# Reading a nanobody interface with ribosomal protein uL13

The surface this nanobody covers is a patch of helices and neighboring loops on the large ribosomal subunit protein uL13 of Thermosipho africanus. All structures and binding effects described here are computed, and none has been tested experimentally.

Target sequence: MARTLPIQKTTLLKKEEVKKDWYLINAEGQTLGRLATRIALVLMGKNKPNWTPHVDCGNFVVVINADKIKLTGKKWDQKIYYRHSGYPGGIKEFTARQLQQRNPEKLIQLAVKRMLPKTILGRKALKRLKIYAGSEHPHSAQKPIELNF

Starting nanobody: EVQLLESGGGEVQPGGSLRLSCAASGFTFSDYFMSWYRQAPGKQREWVSIIESPRFRFYAESVKGRFTISRDNAKNTLYLQMSSLRAEDTAVYYCARPDPDDGPIFGPDAAGYWGQGTLVTVKP

Structure prediction before any mutation:
Amino acid sequence: MARTLPIQKTTLLKKEEVKKDWYLINAEGQTLGRLATRIALVLMGKNKPNWTPHVDCGNFVVVINADKIKLTGKKWDQKIYYRHSGYPGGIKEFTARQLQQRNPEKLIQLAVKRMLPKTILGRKALKRLKIYAGSEHPHSAQKPIELNF
Amino acid sequence: EVQLLESGGGEVQPGGSLRLSCAASGFTFSDYFMSWYRQAPGKQREWVSIIESPRFRFYAESVKGRFTISRDNAKNTLYLQMSSLRAEDTAVYYCARPDPDDGPIFGPDAAGYWGQGTLVTVKP
């Protein structure tokens, strides 16, 4: 075999040659659980054919219209979220409706976080998630690819 | 009313192949994620694979490259093609319709509807 292992990294898949793509997901009309599942799977890069387990080959995900997600009827009032306030007796309970009104980006972030592994790779994946309440985002230079489900 | 019935389990030699099937009824099959889980003796139940569409399929690391999930929405049937089977793949395999709104779906406490399971044994 000729010397086909070149100095340049374009002919063999190595961890430094793994490319991270940017995707856009429109949250409008999606239920929280299905949306969070879709986001988590894309963030982990498990949809890529060249995915390897010991290389961080996950994607960036931009979510827009986070203020327009859908929960099934009673779940707006039944799902409970907690926030620690930092003082004694300071744990607060919020329904999903309350959290959506106060911070729609946080609702999606928390739902995705619980889907991700509690490892260094999972924590890195969460940092690649960019969530916006309205239709606009500052990532146009990355040309994120819109995913439709 | 939701019913999931697995079939296709059995005994196989290492390196062998099996195809599991799951007949679904009682819901609009095409509207849902479908998933396979497994539980080996003495272990917690673990997620194996999930599918929404042919282009949106995902696998646990332990089975990636060896297992293929697919579905036939016209027949309301979920499949798991297993190849290059190993002793550690011995488990009861469960067809599931996970409910991500009731809890996480990748851990041992995943919420949803479950079949009764089909046993896969990989002999040493």

Numbering is sequential along each chain and follows no antibody scheme. Each mutant is built from and compared with the working design, the highest-ranked sequence so far.

## 1. Position 31

What does p.Asp31Asn do in CDR1?

Predicted affinity is essentially unchanged, and the starting design stays. Both residues hydrogen-bond to target Arg34 through their backbone, which may explain why the side chain's charge matters little.

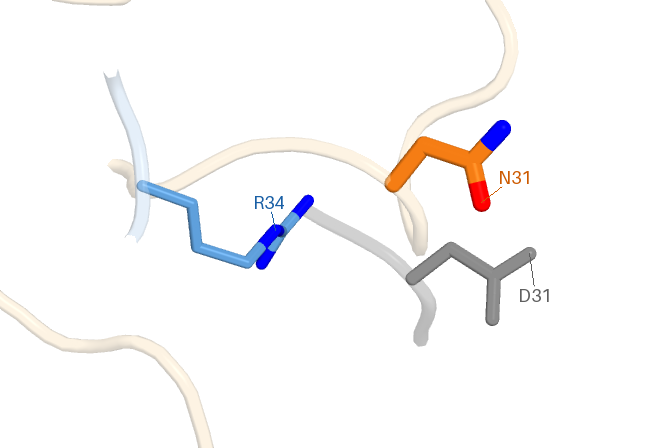
The p.Asp31Asn replacement beside target Arg34, with the old side chain gray, the new one orange and the target blue. Only one of the repeated predictions is pictured each time, with dashes for its possible hydrogen bonds; the text counts only contacts that most of the models share.

## 2. Positions 52 and 100

How does p.Glu52Ile/p.Pro100Val fare?

It ranks far lower. In the working design, Glu52 of CDR2 forms salt bridges with target Arg34 and Arg38, while Pro100 of CDR3 rests on target Gly33. The mutant cannot be placed reliably. Losing the acid is a plausible cause, but neither replacement is tested alone.

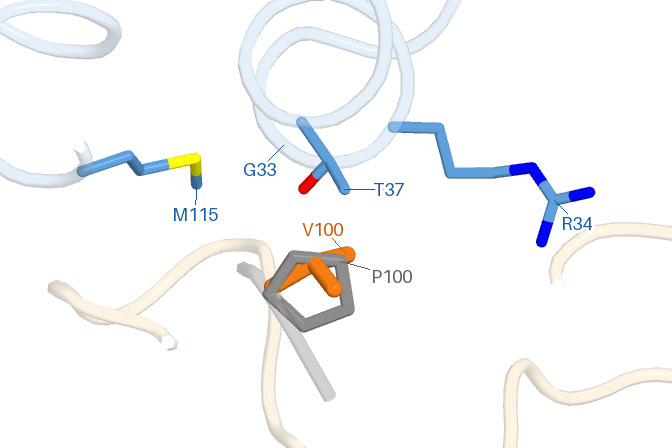
The p.Pro100Val replacement with target Gly33, Arg34, Thr37 and Met115.

## 3. Position 55

What follows from p.Arg55Ser in CDR2?

Predicted affinity increases, and this mutant becomes the working design. Neither residue contacts the target consistently, so contacts do not explain the gain. Removing a positive charge may ease repulsion from this basic surface.

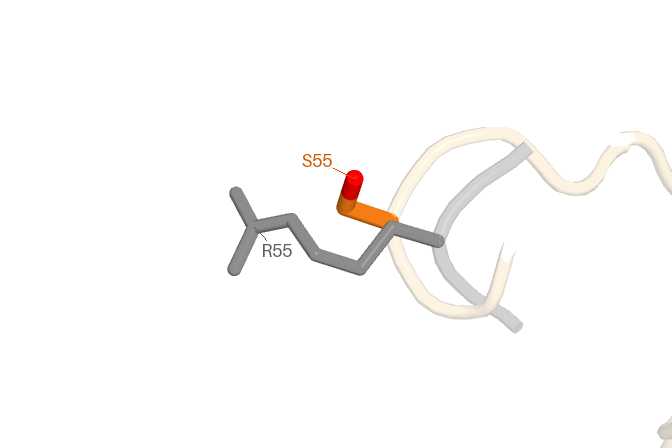
The p.Arg55Ser replacement, with no target residue near enough to draw.

## 4. Position 58

How does p.Phe58Val compare?

It is expected to reduce affinity. Valine keeps this CDR2 position against target Leu41, but binder Phe56 loses contact with target Val42. The larger ring at 58 may help seat the whole loop.

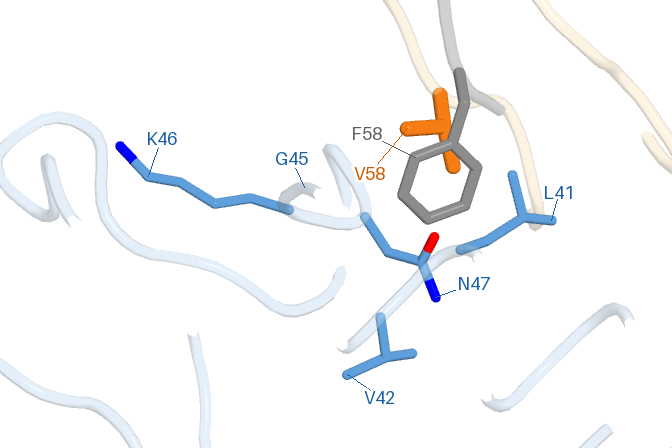
The p.Phe58Val replacement among target Leu41, Val42, Lys46 and Asn47.

## 5. Positions 56 and 100

What happens with p.Phe56Glu/p.Pro100Asn?

The mutant ranks lower. Binder Phe56 lies against target Arg38, Val42 and Phe149; glutamate forms a salt bridge with Arg38 and keeps Phe149 but loses Val42. Binder Asn100 stays on target Gly33 and adds a hydrogen bond to Thr37. Polar groups must shed water to bind, and these new bonds may not repay that cost.

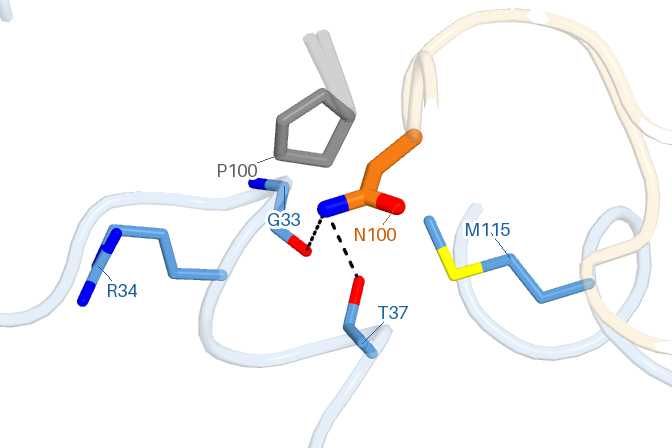
The p.Pro100Asn replacement near target Gly33, Arg34, Thr37 and Met115.

## 6. Position 103

Does p.Gly103Val in CDR3 make a difference?

Predicted affinity decreases sharply. Glycine only grazes target Met115, and valine makes no lasting contact, so contacts explain little. The loop may need a backbone shape that glycine adopts more easily.

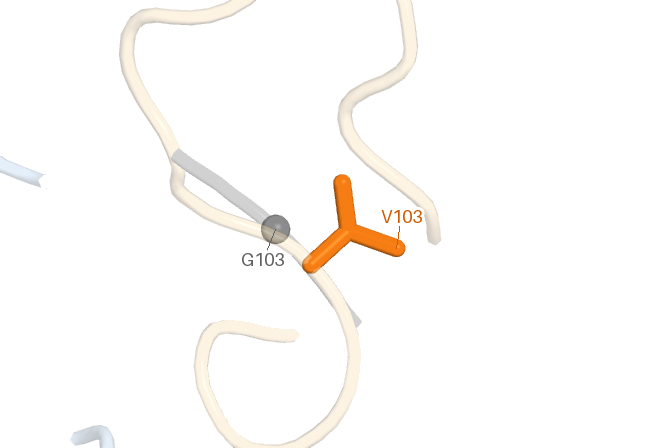
A close view of p.Gly103Val, with no target residue in range.

## 7. Positions 58 and 106

Where does p.Phe58Trp/p.Phe106Leu rank?

It ranks much lower. Both binder phenylalanines touch target Leu41 in the working design, whereas the mutant has no dependable modeled position. Tryptophan may be too bulky at 58, although the two effects cannot be separated here.

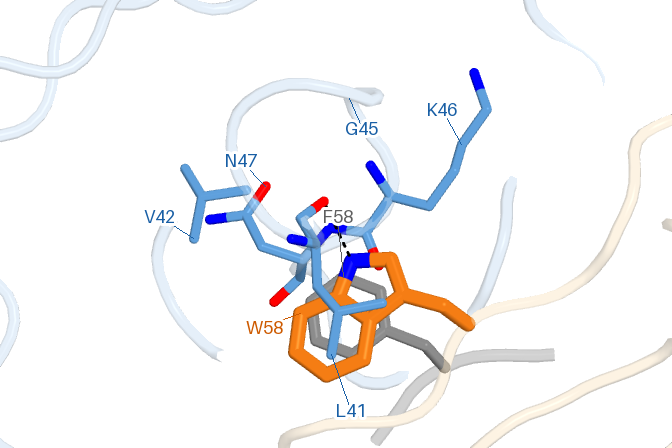
The p.Phe58Trp replacement with target Leu41, Val42, Lys46 and Asn47.

## 8. Positions 58 and 101

What is the effect of p.Phe58Tyr/p.Asp101Glu?

Predicted affinity decreases. Binder Tyr58 keeps target Leu41 and also reaches Lys46. In CDR3, Glu101 adds hydrogen bonds to target Thr31, Arg34, Lys75 and Lys79, but lacks the salt bridge that aspartate makes with Lys75. That charge pair may be worth more than the added bonds, though the tyrosine could also be responsible.

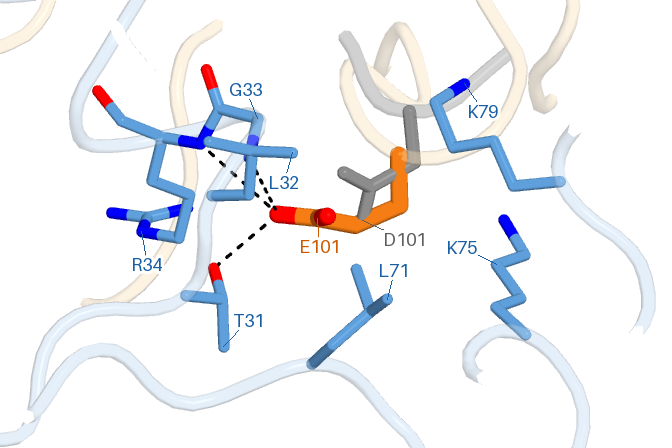
The p.Asp101Glu replacement among target Thr31, Gly33, Arg34, Lys75 and Lys79.

## 9. Positions 33 and 58

How does the design respond to p.Phe33Tyr/p.Phe58Val?

The pair is expected to reduce affinity greatly. Phe33 of CDR1 normally nestles against target Arg34, Thr37, Arg38 and Leu41, where an extra hydroxyl might fit poorly. Binder Val58 is already unfavorable alone, and the mutant complex is too uncertain to show what tyrosine does.

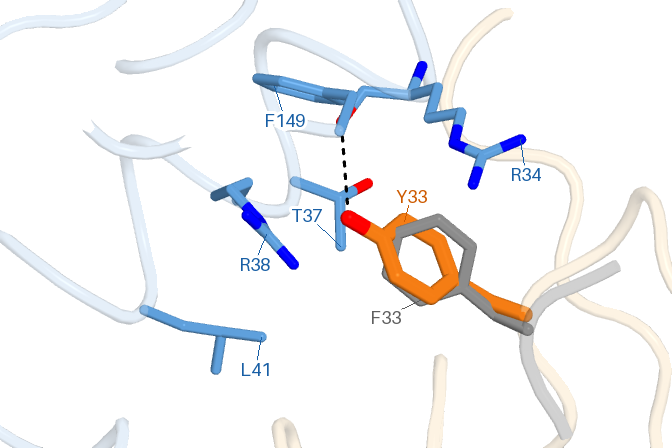
The p.Phe33Tyr replacement beside target Arg34, Thr37, Arg38, Leu41 and Phe149.

## 10. Position 103

What does p.Gly103Asp bring?

It ranks far below the working design. Aspartate brushes target Arg114 as well as Met115, but forms no salt bridge. Since acidic and nonpolar side chains both fare badly here, glycine's backbone freedom is probably what counts.

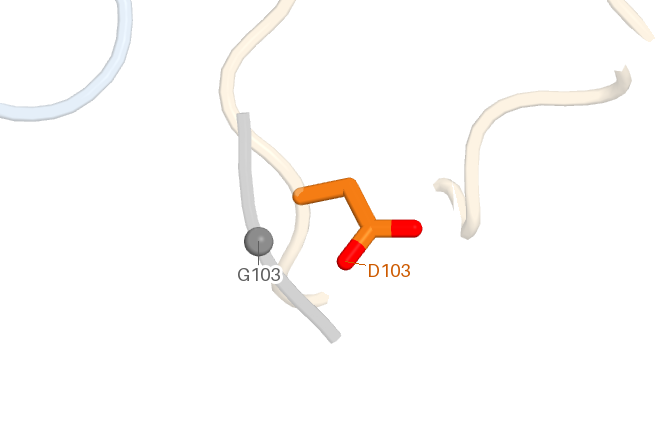
The p.Gly103Asp replacement, with no target residue close enough to appear.

## 11. Positions 53 and 100

What results from p.Ser53Thr/p.Pro100Ile?

The pair is expected to enhance affinity, and both replacements join Ser55 in the working design. Where proline touches only target Gly33, isoleucine also covers Arg34 and Thr37, and binder Asp102 gains a salt bridge with target Lys79. Binder position 53 has no consistent contact before or after. Broader nonpolar packing is the likelier explanation, but threonine could contribute indirectly.

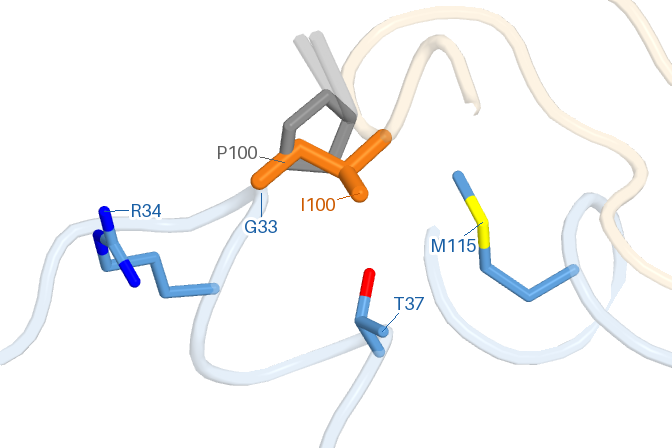
The p.Pro100Ile replacement with target Gly33, Arg34, Thr37 and Met115.

## 12. Positions 100 and 106

How does p.Ile100Asp/p.Phe106Asn perform?

Predicted affinity decreases steeply. The mutant gives up isoleucine's packing surface and the ring of binder Phe106, which lies against target Leu41, Met44, Leu116 and Pro117. No trustworthy arrangement of the complex emerges, suggesting that CDR3 needs nonpolar side chains at one or both positions.

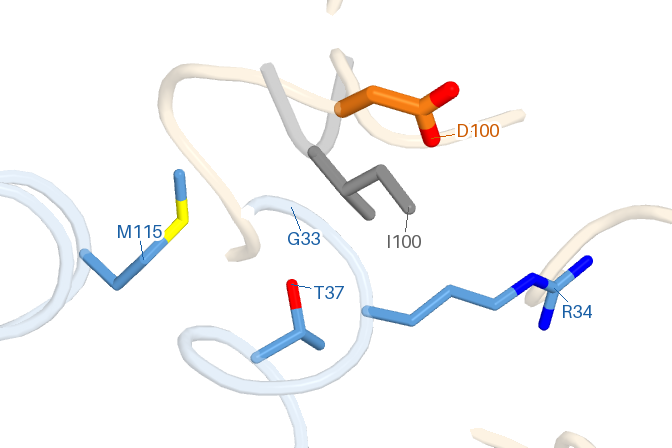
The p.Ile100Asp replacement, laid onto the earlier design's pose, with target Gly33, Arg34, Thr37 and Met115.

## 13. Positions 52 and 106

What comes of p.Glu52Asp/p.Phe106Leu?

This mutant ranks higher and becomes the working design. Binder Asp52 keeps both salt bridges to target Arg34 and Arg38. Binder Leu106 retains target Leu41 and Met44, trading Leu116 and Pro117 for Lys46.

Elsewhere, the backbones of binder Ser30 and Ile105 gain hydrogen bonds to target Arg34 and Met115, respectively, and binder Phe33 gains contact with target Arg38. Binder Asp101 loses its packing against target Lys75, and binder Asp102 its bridge to target Lys79. The smaller side chains may let the loops settle better, though neither can be credited alone.

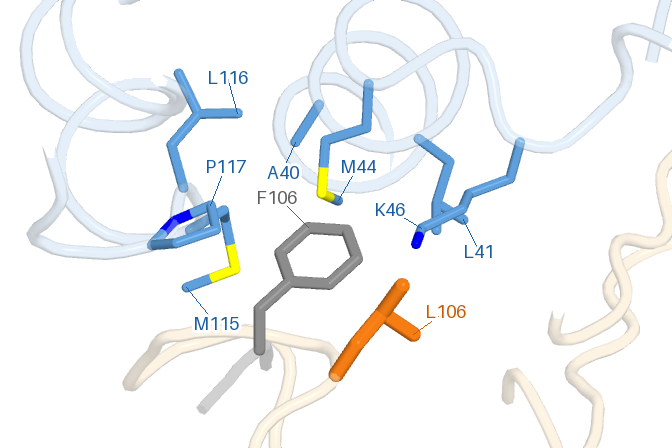
The p.Phe106Leu replacement among target Leu41, Met44, Lys46, Leu116 and Pro117.

## 14. Positions 33 and 52

Where does p.Phe33Ala/p.Asp52Gln stand?

It is expected to reduce affinity severely. Alanine removes the ring spanning target Arg34, Thr37, Arg38 and Leu41, and glutamine removes the charge paired with those arginines. Either loss could explain why the mutant finds no convincing fit.

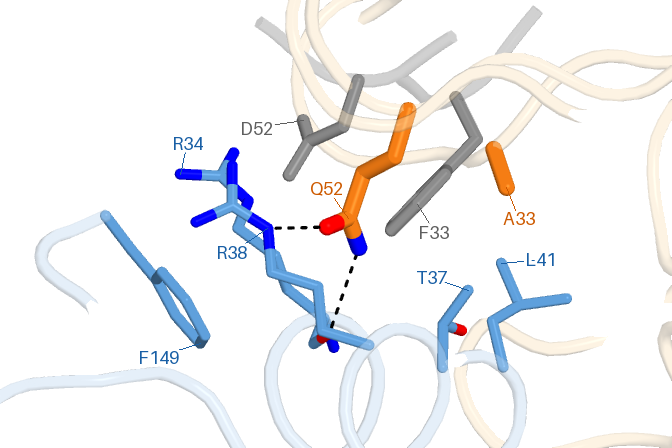
The p.Phe33Ala/p.Asp52Gln replacements with target Arg34, Thr37, Arg38, Leu41 and Phe149.

## 15. Positions 52 and 103

What does p.Asp52Glu/p.Gly103Ala do?

The mutant ranks far lower. Binder Glu52 keeps both salt bridges, and Ala103, like glycine, merely skims target Arg114 and Met115. Binder Asp102 regains target Lys79, but binder Ser30 loses its bond to target Arg34, and binder Phe33 loses target Arg38 and Leu41. Given the other mutants at 103, losing glycine is the likelier main cause, though glutamate may contribute.

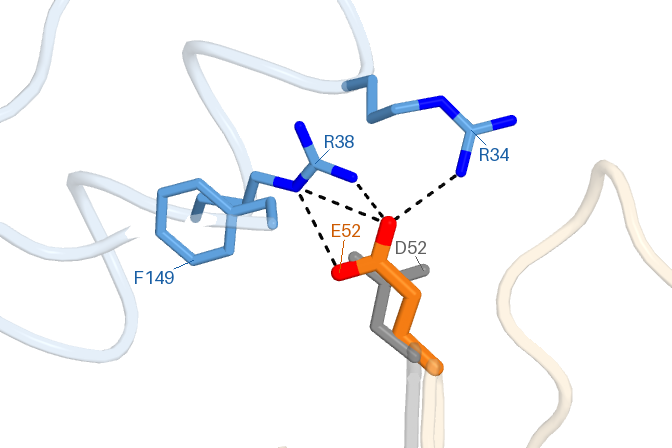
The p.Asp52Glu replacement beside target Arg34, Arg38 and Phe149.

## What this target wants

The best design overall is mutant 13, which carries p.Glu52Asp/p.Ser53Thr/p.Arg55Ser/p.Pro100Ile/p.Phe106Leu. It ranks far higher than the start, and its interface is predicted with confidence.

Final nanobody: EVQLLESGGGEVQPGGSLRLSCAASGFTFSDYFMSWYRQAPGKQREWVSIIDTPSFRFYAESVKGRFTISRDNAKNTLYLQMSSLRAEDTAVYYCARPDIDDGPILGPDAAGYWGQGTLVTVKP

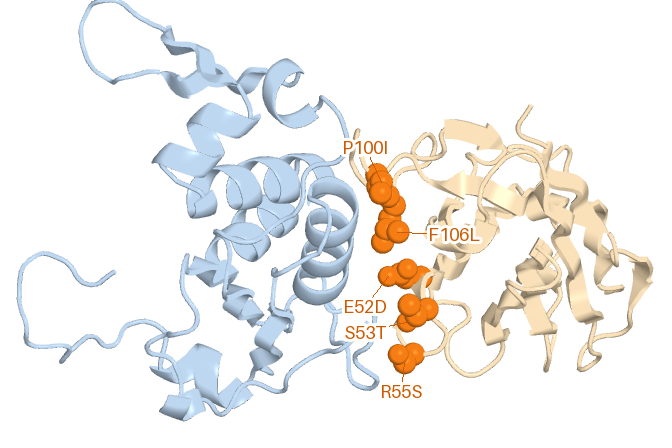
The whole final complex, with the target pale blue, the binder pale orange and side chains that differ from the start as orange spheres.

The predictions favor nonpolar packing along the target helix from Gly33 to Met44. The binder supplies it with phenylalanines at 33, 56 and 58, isoleucine at 100 and leucine at 106, supported by Ile50 and Ile105. They also favor short acids in two places: binder Asp52 facing target Arg34 and Arg38, and binder Asp101 facing target Lys75. Glycine is preferred at binder position 103, and serine over arginine at 55.

On the binder, the clearest things to avoid are replacing Gly103 and shrinking Phe58 to valine. Paired replacements also argue, less directly, against neutralizing position 52, altering Phe33, or putting polar side chains at 56, 100 or 106. Even on this basic surface, an extra acid or hydrogen bond does not by itself ensure higher predicted affinity.